# Mutating an antibody Fv against a small heat shock protein domain

The surface covered by the binder was a stretch of β-strands, with adjoining loops and a short helical segment, on an SHSP domain-containing protein from unclassified Acidobacteriota. It mixed hydrophobic side chains with charged ones and exposed backbone. All structures and binding effects here were computed rather than measured, and may be mistaken.

Target sequence: MPWDPVRDLLTMQGRLESLFGQATPGWVPPVDLVECRNRYVLTVELPGLAREDVTLEFGDQVLTIRGARPGETCEPERYQQLERGQGQFSRAFRFAAAVDATAVVADMRDGILTITVPKVATTVHHIEVS

Starting Fv: VH: EVQLVESGGGLMRPGGSLKLSCAASGFTVSSYEMSWVRQTPEKRLEWVAYIKSPFNFKYYADTEKGRFTISRDNAKNTLYLQLSSLKIEDTAMYYCVRGEGKDQTLYYWGQGTSVTVSS VL: DIKMTQSPSSMYASLGERVTFTCKASQDLYNYVSWFQQRPGKSPKTLIYRASNLADGVPSRFSGSGSGQDYSLTISSLEYEDMGVYFCLQSRLLPFTFGGGTKLELK

This is the structural model for those sequences.
Amino acid sequence: MPWDPVRDLLTMQGRLESLFGQATPGWVPPVDLVECRNRYVLTVELPGLAREDVTLEFGDQVLTIRGARPGETCEPERYQQLERGQGQFSRAFRFAAAVDATAVVADMRDGILTITVPKVATTVHHIEVS
Amino acid sequence: EVQLVESGGGLMRPGGSLKLSCAASGFTVSSYEMSWVRQTPEKRLEWVAYIKSPFNFKYYADTEKGRFTISRDNAKNTLYLQLSSLKIEDTAMYYCVRGEGKDQTLYYWGQGTSVTVSS
Amino acid sequence: DIKMTQSPSSMYASLGERVTFTCKASQDLYNYVSWFQQRPGKSPKTLIYRASNLADGVPSRFSGSGSGQDYSLTISSLEYEDMGVYFCLQSRLLPFTFGGGTKLELK
Repeated sequence: MPWDPVRDLLTMQGRLESLFGQATPGWVPPVDLVECRNRYVLTVELPGLAREDVTLEFGDQVLTIRGARPGETCEPERYQQLERGQGQFSRAFRFAAAVDATAVVADMRDGILTITVPKVATTVHHIEVS
Repeated sequence: EVQLVESGGGLMRPGGSLKLSCAASGFTVSSYEMSWVRQTPEKRLEWVAYIKSPFNFKYYADTEKGRFTISRDNAKNTLYLQLSSLKIEDTAMYYCVRGEGKDQTLYYWGQGTSVTVSS
Repeated sequence: DIKMTQSPSSMYASLGERVTFTCKASQDLYNYVSWFQQRPGKSPKTLIYRASNLADGVPSRFSGSGSGQDYSLTISSLEYEDMGVYFCLQSRLLPFTFGGGTKLELK
């Protein structure tokens, strides 16, 4: 399967070594990371996954998004077409600005996971943006 | 009615591993923010980690970089803390604590389970 | 990390006295402060959440106040069962951090 853009290819050697320590091949869900004035917003494409299939971890200013796509409900006799990514996934994102992990919110709708990571406020007034 | 019962503590040597359990009753673990808090022999309280209801969100106090893993088993209604590469400074009473969001953080406390790490 | 400073480390008081515990933070907490009581040999018990709200089952002689970096817990009239150690907690930012505690003893 093609990986995300050239930047991801340059880190692929280290990722492949990690994946070879596991028996199951992985996949890389598409992710947009947008920095707004007072927050970061991540949008992750996870079609077919439920909230229970996703783990979010935060530590050392890194947000890690992990999970696995459910396997087949039957044992296939043969694959006629196989294009979807399968198995485990893991994406990690470091935030340059200090963030308030207690205020992180996440929602999943129609297979799209949206994570809002507020920055630590340095002023007396808070500005809510949608 | 809310009950939190910790178990799995004991005497360990440095470098060992231990898994603490917290059996919950009167509520569903997956519906609340659940934390582990420890109290050192000097009686200082230290928050260790929490796990948050949606998306198994986990945060660690990272005093010892990646040595602890918080988890839960929804079928057993049980919270866990895996302690690895134990050090003498990990000696403490470990409490399971339930919160209900940012206003009511660390609200209901269990009775604790004792972990002692010594040579 | 937000540092929480409680002083003094211990105090003595007589039955019926008003007792006030103080907690100072290294930065503004926006009232994300909780107070706990730990009686000897027992686990901590929540007294106050969000700076001033009384937790379920806690006697009305307990109250919390403060803002910004300075927060207080008050016992309006000390009773014998109030002996123990009192801790504050900030929950504005992770990691959550506790004060060092103040031990309350009867004169």

Binder residues are marked HC (heavy chain) or LC (light chain) and numbered sequentially along each chain; unmarked residues belong to the target. At the start, CDR-H2 lay along the target strand from Val54 to Phe58, while CDR-L3 met the loop from Asp100 to Thr102. Each mutant was made from, and compared with, the best design so far, called the parent.

## 1. HC Phe55→Arg

HC Phe55→Arg scored far below the parent. In CDR-H2, the phenylalanine had packed against Arg51, Val54, Leu56, Ala106, Asp107, Met108 and Leu113, and shared a backbone hydrogen bond with Leu56. The mutant could not be placed reliably on the target, probably because a positive charge was ill suited to a largely hydrophobic pocket bordered by Arg51.

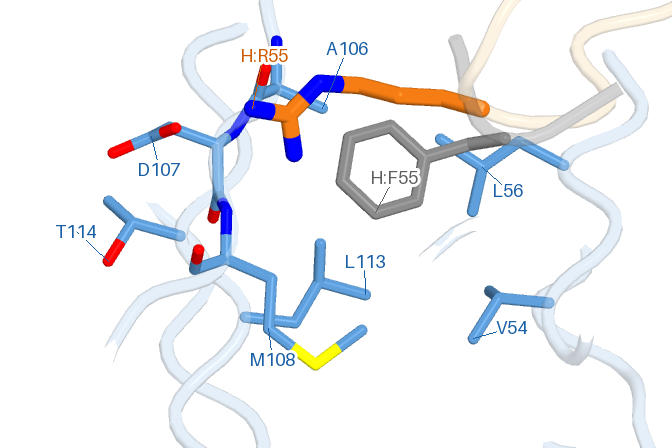
HC Phe55→Arg laid onto the parent's pose near Val54, Leu56, Met108 and Leu113, with the old side chain gray, the new one orange and target residues blue. In every panel, a dashed line is a polar contact in that particular model; the text counts only contacts that most of the models share.

## 2. HC Ser31→Asp / HC Ser53→Asn

The pair HC Ser31→Asp / HC Ser53→Asn was predicted to boost binding and became the parent. Neither position, in CDR-H1 and CDR-H2 respectively, touched the target consistently before or after, and a backbone hydrogen bond from LC Arg92 to Thr102 disappeared. The contacts did not explain the gain, and neither mutation was tested alone.

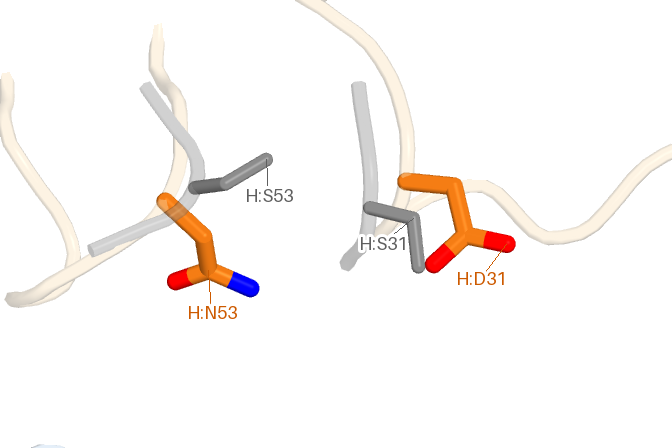
HC Ser31→Asp / HC Ser53→Asn, with no target residue near enough to draw.

## 3. LC Phe96→Tyr

With LC Phe96→Tyr, the mutant was superior by the score and was carried forward. The phenylalanine in CDR-L3 had only grazed Thr102, and the tyrosine made no lasting contact. Elsewhere, HC Tyr59 gained packing against Gly59, and HC Gln104 settled against Thr102 as HC Lys102 lost its hydrogen bond there. The added hydroxyl may have acted indirectly, by adjusting neighboring loops.

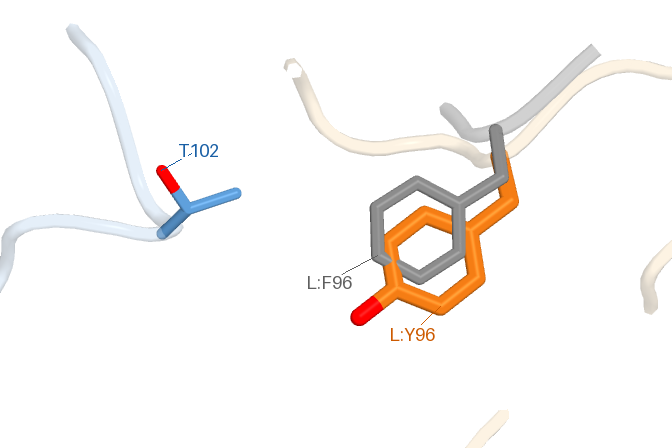
LC Phe96→Tyr beside target Thr102.

## 4. HC Tyr59→Gln

HC Tyr59→Gln was computed to be unfavorable. This CDR-H2 tyrosine had rested on Phe58, Gly59 and Ala101; glutamine kept Phe58 and hydrogen-bonded to the Ala101 backbone, but gave up the other packing. HC Phe57 picked up Glu57, while HC Gln104 left Thr102. The new polar bond apparently did not repay the loss of a flat ring.

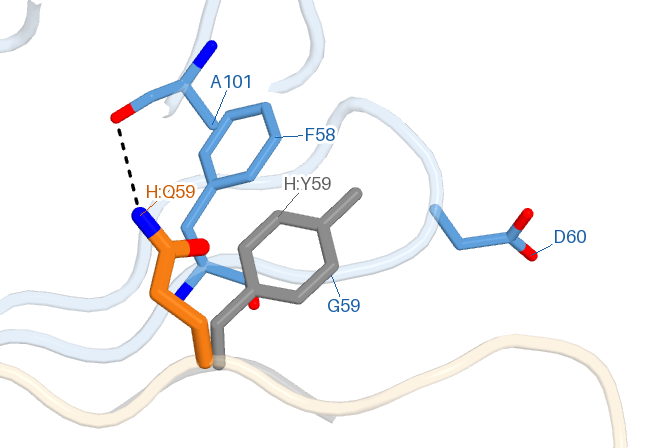
HC Tyr59→Gln with target Phe58, Gly59, Asp60 and Ala101.

## 5. HC Phe55→Ile / LC Asn31→Asp

Together, HC Phe55→Ile / LC Asn31→Asp were predicted to diminish binding sharply. Isoleucine kept the backbone bond to Leu56, which HC Asn56 now also engaged, but no longer reached Asp107 or Met108. LC position 31, in CDR-L1, stayed clear of the target in both forms. An underfilled pocket was the likelier cause, though this pair alone could not establish it.

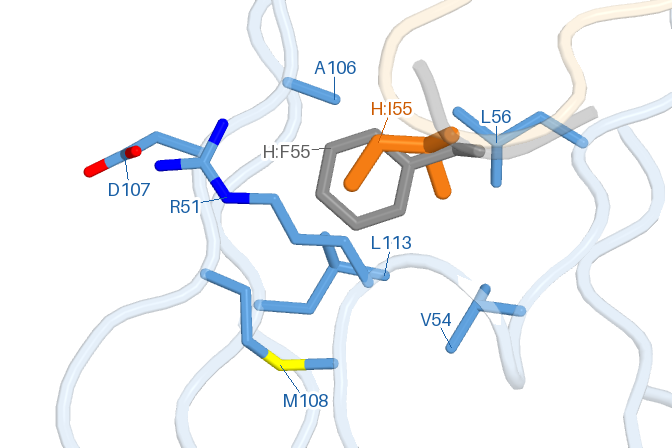
HC Phe55→Ile among target Val54, Leu56, Asp107, Met108 and Leu113.

## 6. LC Leu94→Asn

The LC Leu94→Asn mutant scored below the parent. Asparagine still lay against Ala101 and Thr102, as the CDR-L3 leucine had, but HC Tyr59 lost Gly59 and HC Gln104 lost Thr102. A polar amide was probably a poorer partner for the methyl groups of this target loop.

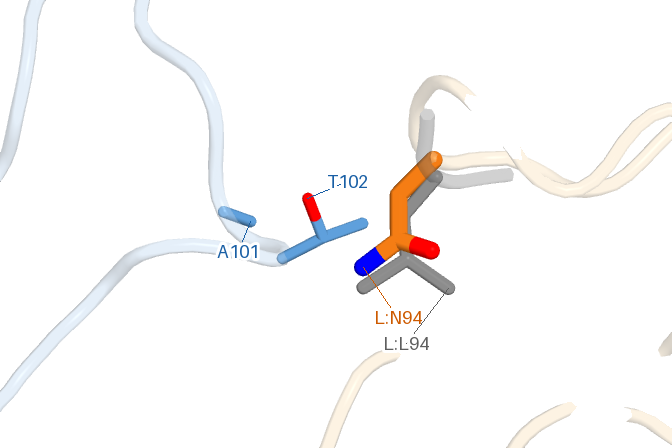
LC Leu94→Asn next to target Ala101 and Thr102.

## 7. LC Arg92→Asp

Reversing a CDR-L3 charge with LC Arg92→Asp gave a mutant that was inferior by the score. In the parent, the arginine formed a salt bridge with Asp100. Aspartate merely brushed Asp100 and Thr102, and HC Gln104 again came away from Thr102. Replacing an ion pair with neighboring negative charges plausibly accounted for the decline.

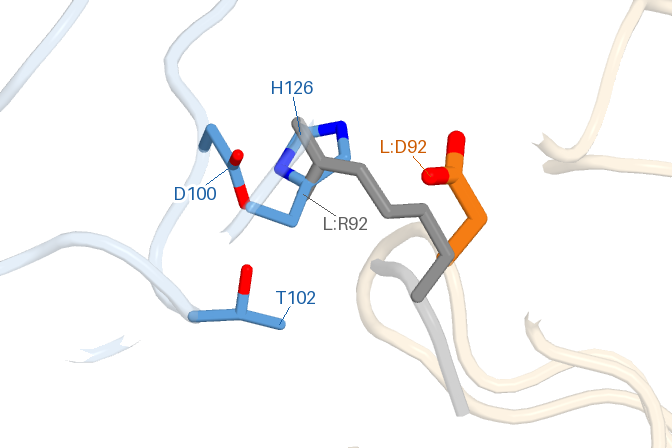
LC Arg92→Asp with target Asp100, Thr102 and His126.

## 8. HC Phe55→Trp / HC Phe57→Asp

HC Phe55→Trp / HC Phe57→Asp was computed to be strongly unfavorable, and no dependable pose emerged. In the parent, HC Phe55 filled its pocket while HC Phe57, also in CDR-H2, covered Leu56, Phe58 and Val104. A carboxylate would be costly to bury on that hydrophobic patch, but the tryptophan's share in the result could not be separated here.

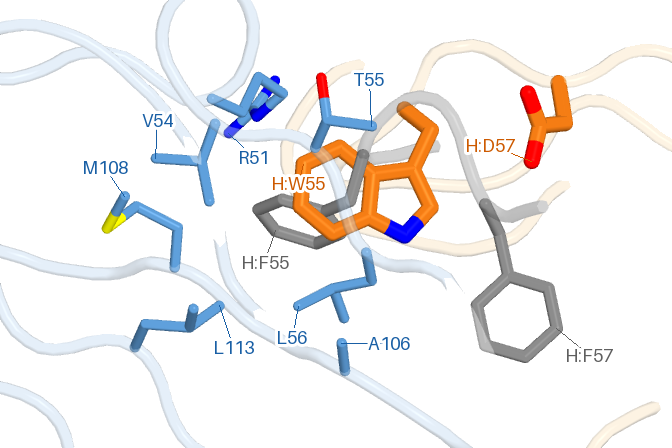
HC Phe55→Trp / HC Phe57→Asp near target Val54, Leu56, Ala106 and Met108.

## 9. HC Val29→Leu / LC Leu93→Asn

The combination HC Val29→Leu / LC Leu93→Asn was predicted to diminish binding. HC position 29, in CDR-H1, remained away from the target. In CDR-L3, LC Leu93 had packed against Asp100, whereas asparagine only skimmed Thr102. HC Phe57 also lost Phe58, HC Tyr59 lost Gly59 and HC Gln104 lost Thr102. That suggested a general loosening, to which either mutation could have contributed.

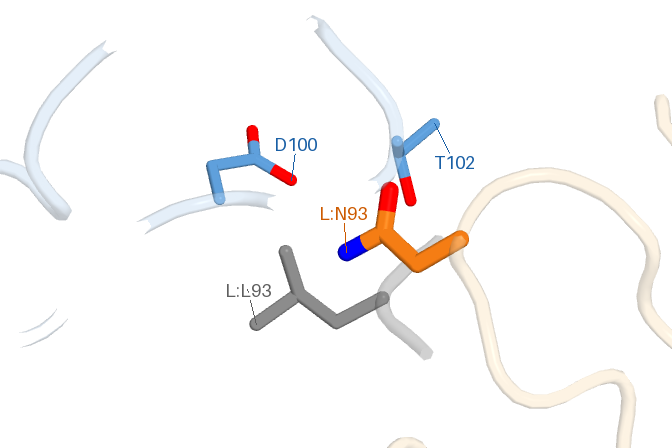
LC Leu93→Asn beside target Asp100 and Thr102.

## 10. HC Pro54→Ile / HC Phe57→Thr

The mutant carrying HC Pro54→Ile / HC Phe57→Thr scored far below the parent, and its position on the target was uncertain. The proline had made only glancing contact with Arg51, but may have held the CDR-H2 turn in shape. Threonine offered much less surface than phenylalanine for Leu56, Phe58 and Val104. Either loss could have been responsible.

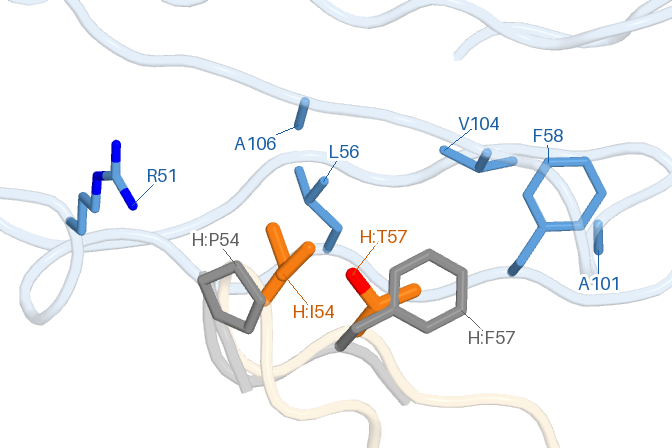
HC Pro54→Ile / HC Phe57→Thr with target Arg51, Leu56, Phe58 and Val104.

## 11. HC Phe57→Gly

On its own, HC Phe57→Gly was far inferior by the score. Glycine left nothing to cover Leu56, Phe58 and Val104, added flexibility to the loop, and yielded no trustworthy complex. Losing this ring was thus sufficient for a large drop, consistent with the aspartate and threonine mutants.

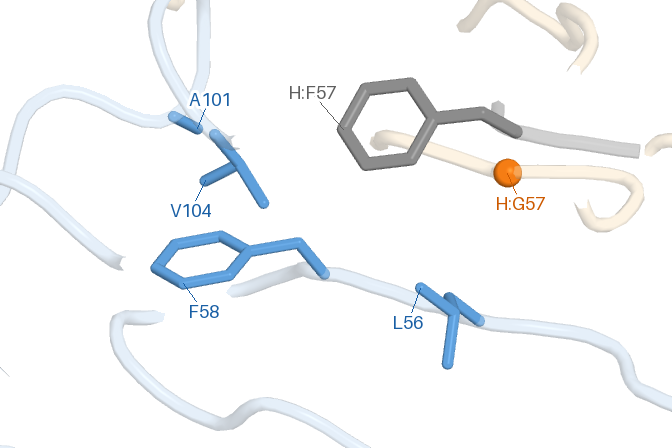
HC Phe57→Gly facing target Leu56, Phe58, Ala101 and Val104.

## 12. HC Asn56→Ile

A large loss of binding was predicted for HC Asn56→Ile. The CDR-H2 asparagine had packed against Thr55 and hydrogen-bonded to the Val54 backbone. Isoleucine kept the packing but not that bond, and the backbone bond with Leu56 shifted from HC Phe55 to HC Ile56. A β-branched side chain with no polar group may have disturbed how the turn met the target strand.

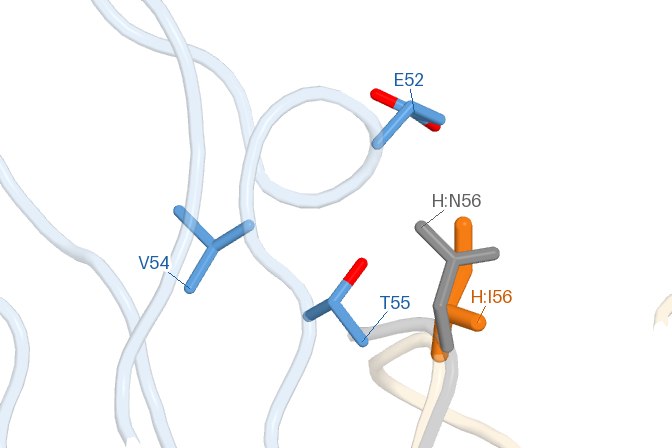
HC Asn56→Ile alongside target Glu52, Val54 and Thr55.

## 13. HC Phe55→Ile

HC Phe55→Ile, this time alone, was computed to be highly unfavorable. Isoleucine again fell short of Asp107 and Met108. Its backbone bond with Leu56 passed to HC Asn56, and HC Lys52 gained a hydrogen bond to the Thr102 backbone. The isoleucine was therefore enough to account for mutant 5, and the lost packing common to both suggested that the pocket needed size as well as hydrophobicity.

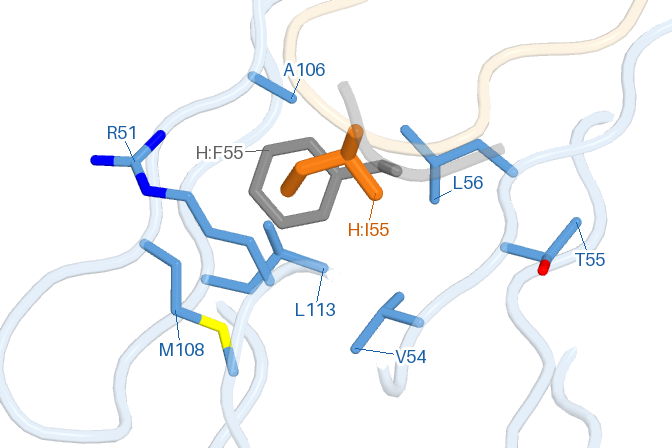
HC Phe55→Ile with target Arg51, Val54, Leu56, Ala106, Met108 and Leu113.

## 14. HC Phe55→Met / LC Leu93→Gln

By the score, HC Phe55→Met / LC Leu93→Gln was greatly inferior to the parent. Methionine reached Met108 and preserved the Leu56 backbone bond, but missed Ala106 and Asp107. The glutamine traded leucine's packing on Asp100 for faint contact with Asp100 and Thr102, and HC Gln104 lost Thr102. A flexible chain probably filled the pocket less well than a ring, although both mutations may have cost something.

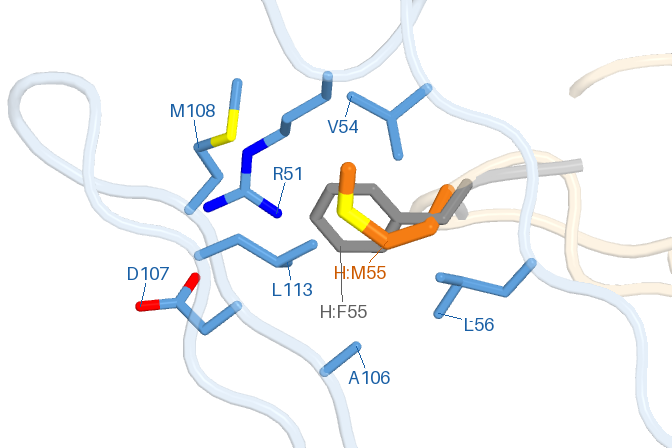
HC Phe55→Met among target Val54, Leu56, Ala106, Asp107 and Met108.

## 15. HC Gln104→Asp

HC Gln104→Asp scored about level with the parent, which was retained. The CDR-H3 glutamine's packing on Thr102 vanished, but HC Lys102 now packed against that threonine and hydrogen-bonded to it. The glutamine contact seemed replaceable, so its loss in earlier mutants was probably not their main problem.

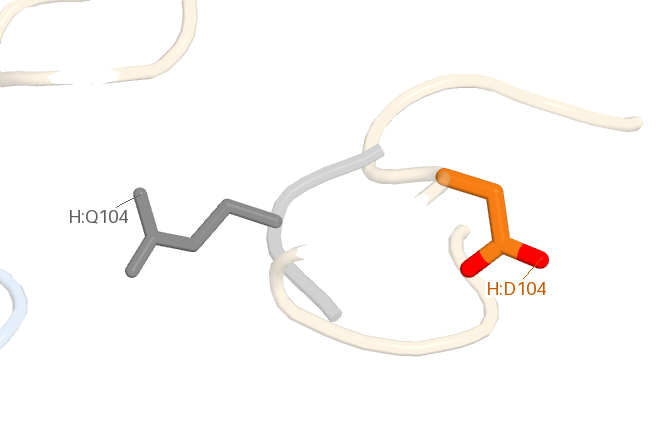
HC Gln104→Asp with the parent laid onto the mutant's pose and no target residue close enough to draw.

## 16. HC Phe55→Trp / LC Leu94→Phe

HC Phe55→Trp / LC Leu94→Phe scored above the parent and replaced it. Tryptophan kept all of the phenylalanine's contacts and added a hydrogen bond to the Ala106 backbone, presumably through its indole NH. LC Phe94 lay on Ala101 and Thr102 as leucine had, and HC Pro54 now packed against Arg51. Both larger rings seemed to suit their sites, though neither could be credited alone. Since tryptophan fitted here, HC Phe57→Asp became the likelier culprit in mutant 8.

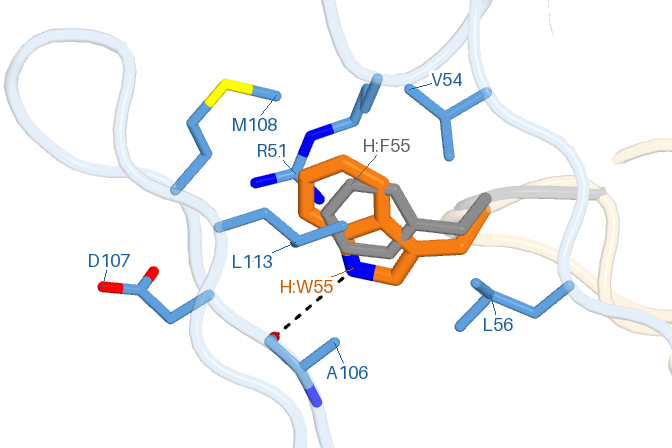
HC Phe55→Trp surrounded by target Arg51, Val54, Leu56, Ala106, Met108 and Leu113.

## 17. HC Tyr59→Trp / HC Gln104→Phe

Binding was predicted to diminish with HC Tyr59→Trp / HC Gln104→Phe. Tryptophan held on to Phe58 but lost Gly59 and Ala101. HC Gln104 had scarcely reached Thr102 in this parent, and phenylalanine found no stable contact; HC Pro54 also lost its packing on Arg51. Tyrosine may simply have matched its site better than either glutamine or the bulkier indole, although the two mutations were not separated.

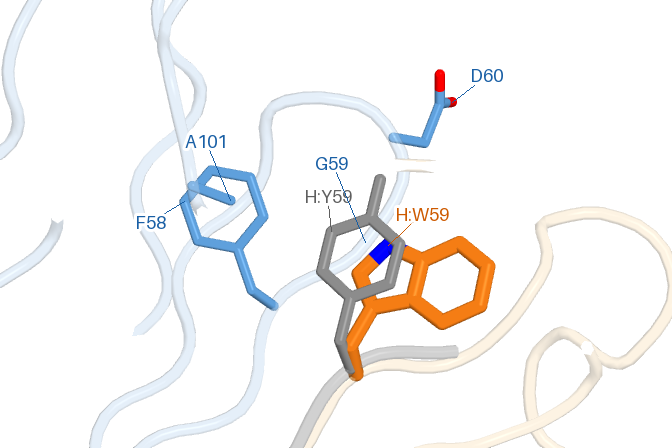
HC Tyr59→Trp with target Phe58, Gly59, Asp60 and Ala101.

## The final design and what the target asks of a binder

Mutant 16 was the best overall, scoring far above the starting Fv with a confidently modelled interface. It carried HC Ser31→Asp / HC Ser53→Asn / HC Phe55→Trp / LC Leu94→Phe / LC Phe96→Tyr.

Final Fv: VH: EVQLVESGGGLMRPGGSLKLSCAASGFTVSDYEMSWVRQTPEKRLEWVAYIKNPWNFKYYADTEKGRFTISRDNAKNTLYLQLSSLKIEDTAMYYCVRGEGKDQTLYYWGQGTSVTVSS VL: DIKMTQSPSSMYASLGERVTFTCKASQDLYNYVSWFQQRPGKSPKTLIYRASNLADGVPSRFSGSGSGQDYSLTISSLEYEDMGVYFCLQSRLFPYTFGGGTKLELK

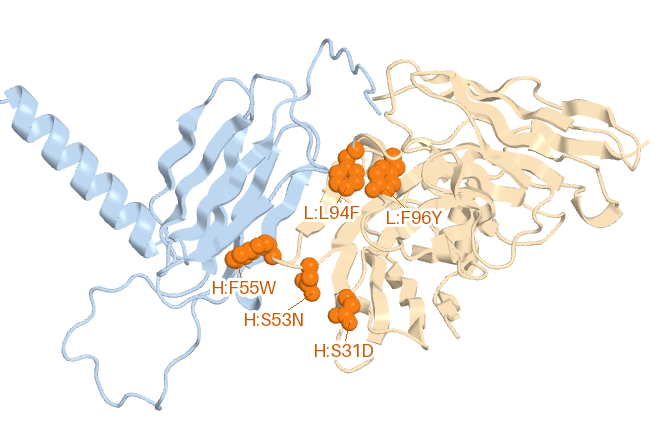
The final complex, with the target pale blue, the binder pale orange and side chains that differ from the start as orange spheres.

The predictions favored an interface built on CDR-H2, whose backbone paired with target Leu56 and Phe58. They called for a large aromatic at HC 55, tryptophan or phenylalanine, in the pocket lined by Val54, Leu56, Ala106, Met108 and Leu113. They also favored asparagine at HC 56 to bond to the target backbone, phenylalanine at HC 57 over Phe58 and Val104, and tyrosine at HC 59 across Phe58, Gly59 and Ala101.

In CDR-L3, they favored arginine at LC 92 opposite Asp100, a hydrophobic residue at LC 94 against Ala101 and Thr102, and, less certainly, leucine at LC 93. LC Tyr96 and the HC Asp31 / HC Asn53 pair helped without steady target contact. The predictions argued against charged or aliphatic side chains at HC 55, isoleucine at HC 56, removal of the ring at HC 57, a polar amide at HC 59 or LC 94, and an acid facing Asp100.